The target is a protein from Moraxellaceae that contains the N-terminal domain of HsdR, a subunit of type I restriction enzymes. The sequence used here may be just one domain of that protein.

Target sequence: MDNWIKQGLNENLISLSDDGSTITYIKQGKSRNFNNPEEKVQAEAFIRLVLEFGYPVENIKQFVSVTMGSEKKEADLIVYEDASYTKPAIIVEAKKQEVTQAEFDQAVNQCFSYANALAGTVKYIWVYSTLLSEIYRFNKEKNVKEALTDVC

Starting design, a 71-residue minibinder: MSEKEKRLEKFFKRLQFVFESFMQDLALLRERFAKSTEKDAPEEFIRIYRNINRRYEQYYLRIVRRYEKQQ

Backbone model:
Amino acid sequence: MDNWIKQGLNENLISLSDDGSTITYIKQGKSRNFNNPEEKVQAEAFIRLVLEFGYPVENIKQFVSVTMGSEKKEADLIVYEDASYTKPAIIVEAKKQEVTQAEFDQAVNQCFSYANALAGTVKYIWVYSTLLSEIYRFNKEKNVKEALTDVC
Amino acid sequence: MSEKEKRLEKFFKRLQFVFESFMQDLALLRERFAKSTEKDAPEEFIRIYRNINRRYEQYYLRIVRRYEKQQ
Repeated sequence: MDNWIKQGLNENLISLSDDGSTITYIKQGKSRNFNNPEEKVQAEAFIRLVLEFGYPVENIKQFVSVTMGSEKKEADLIVYEDASYTKPAIIVEAKKQEVTQAEFDQAVNQCFSYANALAGTVKYIWVYSTLLSEIYRFNKEKNVKEALTDVC
Repeated sequence: MSEKEKRLEKFFKRLQFVFESFMQDLALLRERFAKSTEKDAPEEFIRIYRNINRRYEQYYLRIVRRYEKQQ
């Protein structure tokens, strides 16, 4: 079992069904099919936000609807400034571990599109696929996209 | 157990987790490139290795900073 998944279980951030086929994000109250490789990476990103980066679990929403013109898209994770969920700060996109560099770069562009569609409070985006992890500084007004080594 | 002993134990458990997780990600990297025949595979391997190494270095630093702050 992945070390991040084990630690998330130990810290009561997630739970697994008896056969491991269903993951529950305990605070978020959402259950997902865990046989999907991308869901494993989604869980890792969530656990890293809390345990590695130290964000309060109550400030994180997952699978968030984002209105894009006449369509609605779904952001994988959003970290908010607080639990009022009115000021998104970080947009996160999770891709399966086997993602190509081209697919990863497309996910980066999609994540910036979400950040542009949301309130002007978004300061970072994070695209994560276990082996690949890139953080970018974002400024909606200036259209700034700068690769960073630390989101802190 | 004293408060100092609890903090030190937690610190070492976090360091152990970081090390084990780093080794797990390196094993995944090795597995990804075990079958590769692409000409740019050595360059991509090094780039991904550096990305993994940077992430765990930053995580280690956060653990140390949190421990220092609790002293």

The site spans helices, strands and loops of the target. The binder's first helix lies against target Asp2, Asn3, Trp4 and Gln7, while its second runs past target Glu52, Phe53 and the stretch from Thr130 to Ser133. Both helices reach target Arg48. All structures and outcomes described here come from computation, and none from experiment.

Each mutant is built from and compared with the parent sequence, meaning the best design up to that point. Edits always refer to the binder.

Q: Binder Glu20, in the first helix, hydrogen-bonds through its backbone to target Asn3. What does Glu20Ile do?

A: Predicted binding is essentially unchanged, and the parent sequence stays. Ile20 only grazes target Asn3, but binder Ser21 and the backbone of binder Phe17 now hydrogen-bond to it. These neighbours may make up for the lost bond.

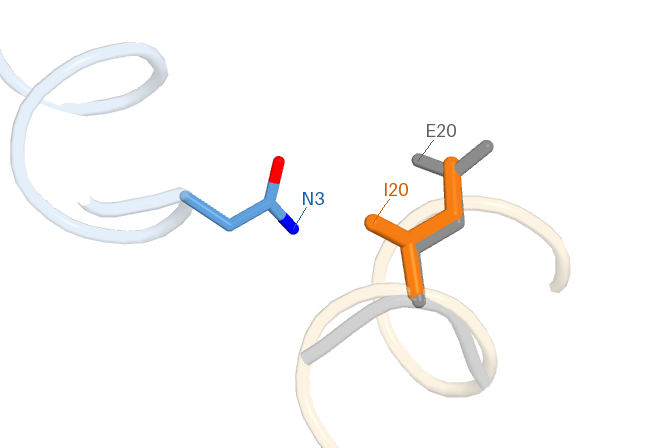
Glu20Ile beside target Asn3, with the old side chain in gray, the new one in orange and target residues in blue. Here and below, any dashes link polar atoms that lie close in one sampled model; the text goes by what most predictions agree on, which may be fewer bonds.

Q: In the second helix, binder Arg55 hydrogen-bonds to the backbone of target Thr130 and Leu131 and packs against Ser133, close to the like charge of target Arg48. How does Arg55Tyr fare?

A: It brings a large predicted loss, and the mutant cannot be placed reliably on the target. Tyrosine removes the charge repulsion, but its long, rigid ring may fit this spot poorly.

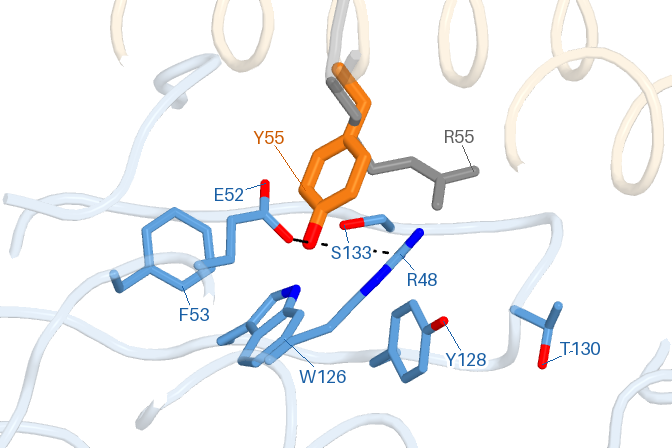
Arg55Tyr among target Arg48, Glu52, Phe53, Trp126 and Ser133.

Q: What about Arg55Leu, which replaces the same backbone-binding arginine with a smaller side chain?

A: This mutant is expected to be a much weaker binder, again with no dependable pose. Leucine's side chain cannot hydrogen-bond, so it probably leaves the surrounding polar groups without a partner.

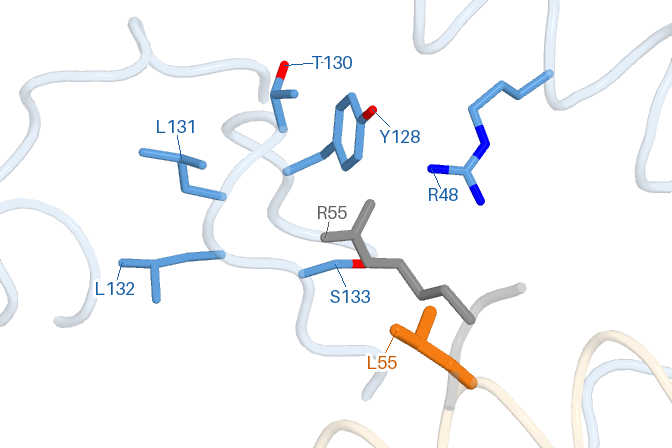
Arg55Leu with target Arg48 and Thr130 to Ser133.

Q: Binder Gln24, in the first helix, packs against target Asp2 and Asn3, hydrogen-bonding to the former and to the backbone of the latter. What follows from Gln24Leu?

A: A large predicted loss follows, and the binding mode becomes uncertain. Leucine has similar bulk but no amide, which suggests that the hydrogen bonds to the start of the target chain are what matter.

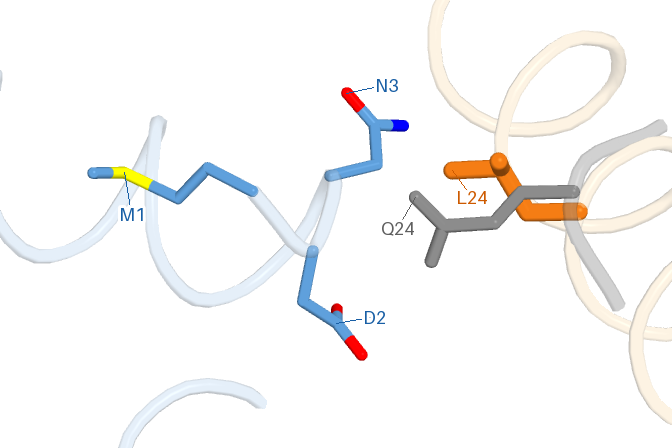
Gln24Leu next to target Met1, Asp2 and Asn3.

Q: Binder Tyr59, in the second helix, rests against target Trp4 and Glu52. What is the effect of Tyr59Arg?

A: Expect a far weaker binder, with no convincing modelled pose. Arginine could in principle pair with target Glu52, but a flexible, charged chain is probably a poor substitute for a flat ring beside the tryptophan.

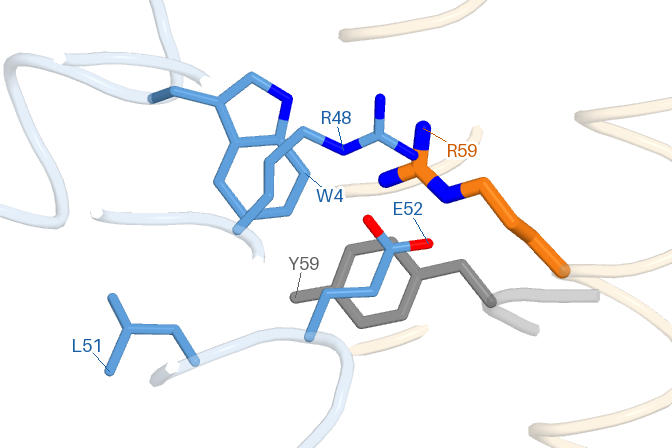
Tyr59Arg near target Trp4, Arg48, Leu51 and Glu52.

Q: Binder Phe17, in the first helix, packs against target Asn3, Trp4 and Gln7. What happens when Phe17Tyr adds a hydroxyl?

A: The result is a predicted gain, and this mutant becomes the parent sequence. Tyr17 packs against target Gln7 and Glu11 and hydrogen-bonds to Glu11. Binder Lys13 and Arg14 also form salt bridges with that glutamate, and binder Ser21 settles against target Trp4, although binder Leu28 loses touch with target Gln97. The hydroxyl seems to secure the helix to an acidic residue that was previously unused.

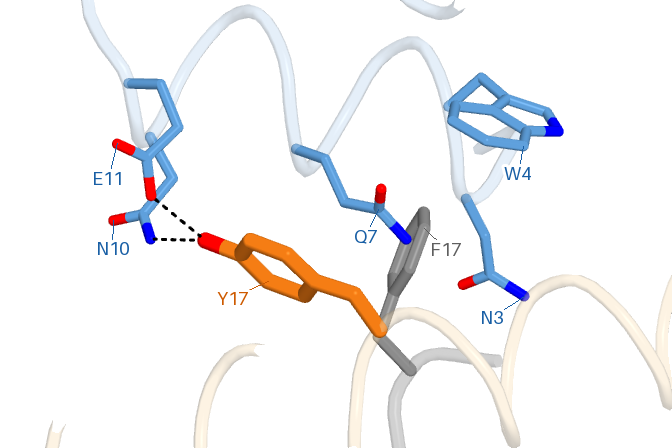
Phe17Tyr with target Asn3, Trp4, Gln7 and Glu11.

Q: Binder Tyr56, in the second helix, packs against target Trp4 and hydrogen-bonds to target Arg48. Where does Tyr56Ile leave the design?

A: It leaves it with a large predicted loss and no trustworthy placement. Isoleucine is hydrophobic, but it lacks the ring's reach and the hydroxyl, so it likely serves neither partner well.

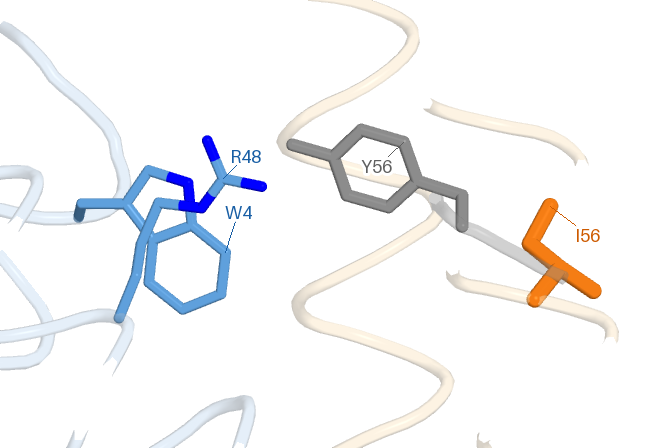
Tyr56Ile beside target Trp4 and Arg48.

Q: Also in the second helix, binder Ile52 only brushes target Leu131, while binder Arg66 hydrogen-bonds to the backbone of target Glu52. How does Ile52Tyr/Arg66Tyr compare?

A: The double mutant is expected to be a much weaker binder, and its pose is unresolved. A ring at binder position 52 may crowd its surroundings, or the arginine's bond may be missed. With both changed together, neither can be singled out.

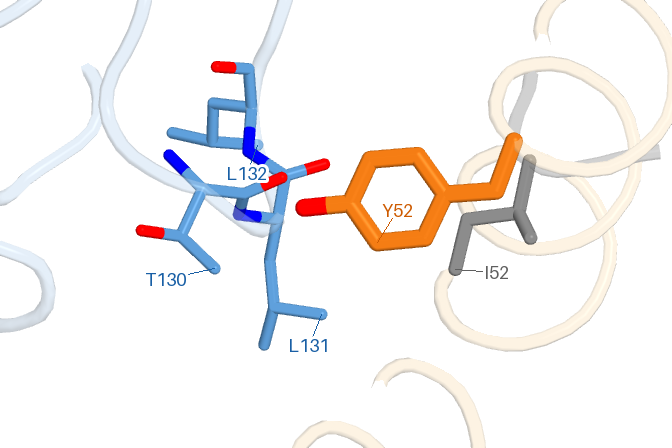
Ile52Tyr near target Thr130, Leu131 and Leu132, with the mutant overlaid on the parent's pose.

Q: Binder Tyr59 still lies against target Trp4 and Glu52. What comes of Tyr59Gly?

A: The predicted loss is large, with no reliable complex. Glycine removes the packing surface and tends to destabilize helices. Taken with the arginine mutant, this suggests that the ring itself is valuable.

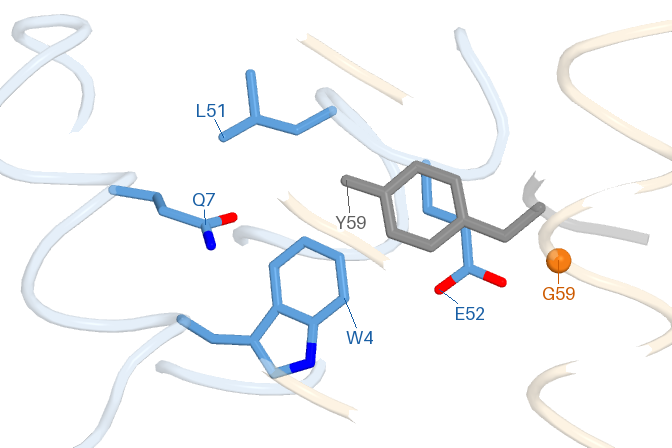
Tyr59Gly with target Trp4, Gln7, Leu51 and Glu52.

Q: Binder Asp25, in the first helix, makes only marginal contact with target Arg48, Thr130 and Leu131 in the current parent sequence. What does Asp25Gln change?

A: It gives a large predicted loss and leaves the pose in doubt. Such light contacts do not explain this. However, Asp25 forms a salt bridge with target Arg48 in the starting design, so its negative charge may matter even when the two sit farther apart.

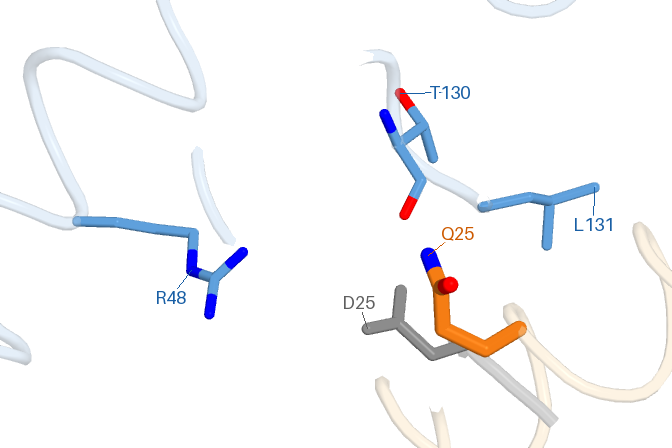
Asp25Gln near target Arg48, Thr130 and Leu131.

Q: Binder Arg14, in the first helix, has a salt bridge with target Glu11. How does Arg14Phe turn out?

A: It is expected to be a stronger binder and is carried forward as the parent sequence. Phe14 packs against target Leu51, and this hydrophobic contact plausibly outweighs the salt bridge, since binder Lys13 and Tyr17 still engage target Glu11. Elsewhere, binder Arg62 trades its bond to the backbone of target Glu52 for a salt bridge with target Asp150, and binder Arg47 loses its salt bridge with target Glu134.

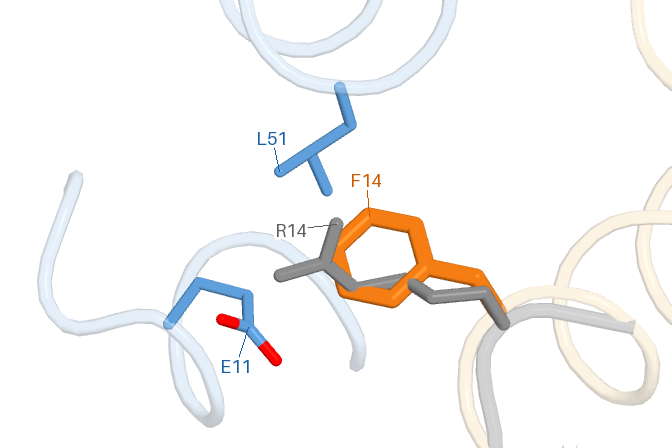
Arg14Phe with target Glu11 and Leu51.

Q: Binder Tyr17 packs against target Gln7 and Glu11, hydrogen-bonding to Glu11 and, through its own backbone, to Gln7. With Phe14 now nearby, what does Tyr17Phe do?

A: The reversal is a large predicted loss. The ring returns to target Asn3, Trp4 and Gln7, while binder Lys13 parts from target Glu11, binder Phe14 from target Leu51, and binder Glu20 from target Asn3. Hydrogen bonds gained from binder Tyr56 to target Trp4 and Arg48 do not compensate. The hydroxyl appears to position a whole stretch of the helix.

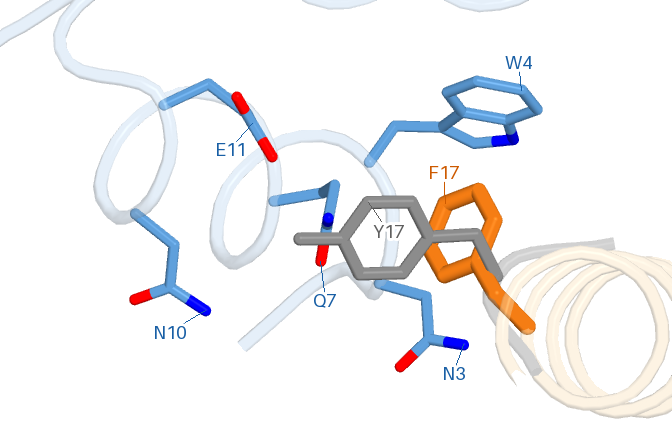
Tyr17Phe beside target Asn3, Trp4, Gln7 and Glu11.

Q: Binder Val18, in the first helix, has no consistent target contact. Binder Arg55 still sits near target Arg48, bonding to the backbone of target Thr130 and packing against Ser133. What is the outcome of Val18Leu/Arg55His?

A: The pair yields a predicted gain and becomes the parent sequence. Leu18 likewise makes no lasting target contact. His55 hydrogen-bonds to target Arg48, Glu52 and Ser133 and packs against Arg48, Glu52, Phe53, Trp126 and Val151. Binder Tyr59 reaches target Leu51 and binder Gln24 adds a bond to target Asn3, while binder Arg62 gives up its salt bridges and regains the backbone of target Glu52.

Histidine is compact, usually neutral, and able to donate and accept hydrogen bonds, which may suit a pocket where tyrosine is too long and leucine too nonpolar. Still, the edits are not tested separately, and Leu18 could contribute through the binder's own packing.

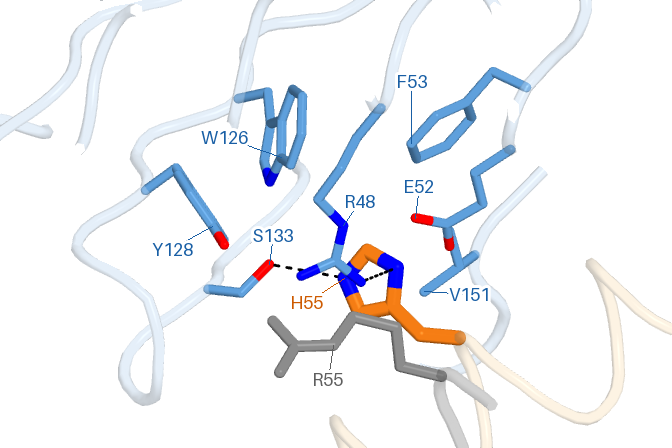
Arg55His among target Arg48, Glu52, Phe53, Trp126, Ser133 and Val151.

Q: Binder Phe14 packs against target Leu51. Binder Arg62, in the second helix, packs against target Phe53 and hydrogen-bonds to the backbone of target Glu52 and Cys152. What does Phe14Tyr/Arg62Thr bring?

A: Predicted binding stays about level, so the parent sequence is retained. Tyr14 hydrogen-bonds to target Glu11 instead of packing against Leu51. Thr62 keeps the bond to target Glu52 and packs against it, while binder Gln58 takes up contact with target Glu52 and Phe53. Other contacts shift too, including a lost bond from binder Arg66 to target Glu52. The exchanges may simply cancel.

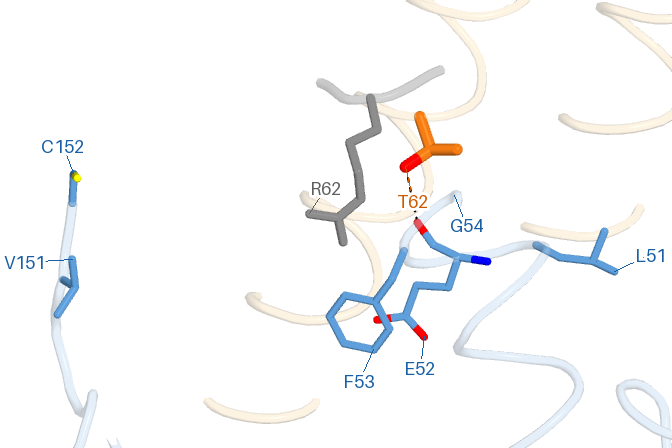
Arg62Thr with target Glu52, Phe53 and Cys152.

Q: Binder Tyr17 keeps its packing and hydrogen bonds with target Gln7 and Glu11. How does Tyr17Phe behave now that Leu18 and His55 are present?

A: Once more it is expected to be a far weaker binder, this time without a credible pose. The improved contacts elsewhere apparently cannot replace the hydroxyl's link to target Glu11.

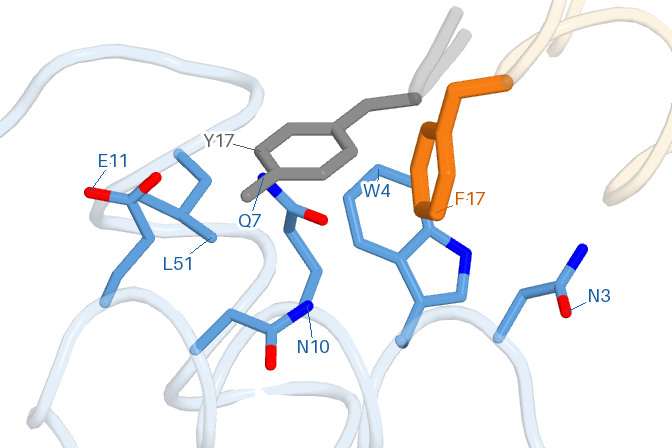
Tyr17Phe with target Trp4, Gln7, Glu11 and Leu51.

Q: Binder Ile52 remains in only glancing contact with target Leu131. What does Ile52Arg do?

A: It causes a large predicted loss, and no pose can be trusted. The slight target contact does not account for that. Isoleucine may support the packing between the binder's helices, which a long, charged side chain would disturb. That would also fit the earlier tyrosine mutant, though it carries another edit.

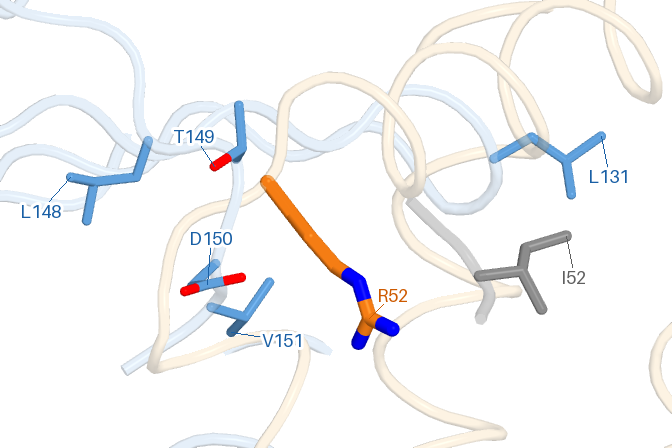
Ile52Arg near target Leu131, Thr149, Asp150 and Val151, with the mutant overlaid on the parent's pose.

The best design overall is Arg14Phe/Phe17Tyr/Val18Leu/Arg55His. It is expected to be a much stronger binder than the starting design, and its interface is modelled with confidence.

Final sequence: MSEKEKRLEKFFKFLQYLFESFMQDLALLRERFAKSTEKDAPEEFIRIYRNINRHYEQYYLRIVRRYEKQQ

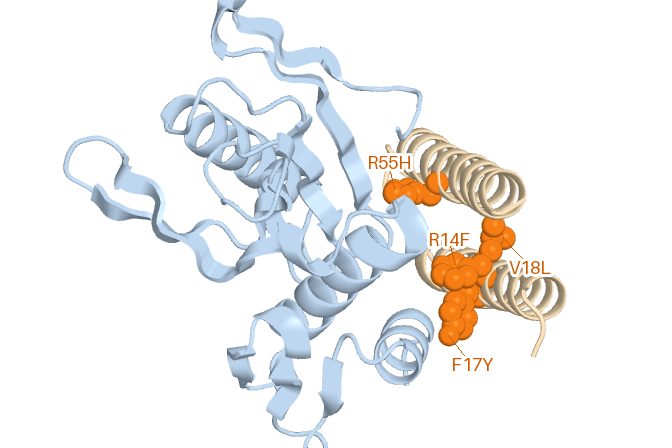
The whole final complex, with the target in pale blue, the binder in pale orange and the side chains that differ from the start as orange spheres.

What, then, does this target want from a binder? Along the first helix, the predictions favor tyrosine at position 17, whose hydroxyl reaches target Glu11, supported by binder Lys13 and by a ring at position 14, with phenylalanine packing against target Leu51. They also favor an amide at binder position 24 for target Asp2 and Asn3, and an acid at position 25 facing target Arg48.

Along the second helix, they favor tyrosines at positions 56 and 59 against target Trp4, and isoleucine at position 52. At position 55 they favor a compact, polar ring amid target Arg48, Glu52 and Ser133, although histidine is tested only together with Leu18.

Binder position 20 tolerates isoleucine, and position 62 accepts threonine, at least alongside Tyr14. The predictions argue against removing the hydroxyl at 17, the amide at 24, the charge at 25 or the rings at 56 and 59, and against tyrosine or leucine at 55 and arginine at 52. As positions 25 and 52 show, light contact with the target does not mean that a residue is free to change.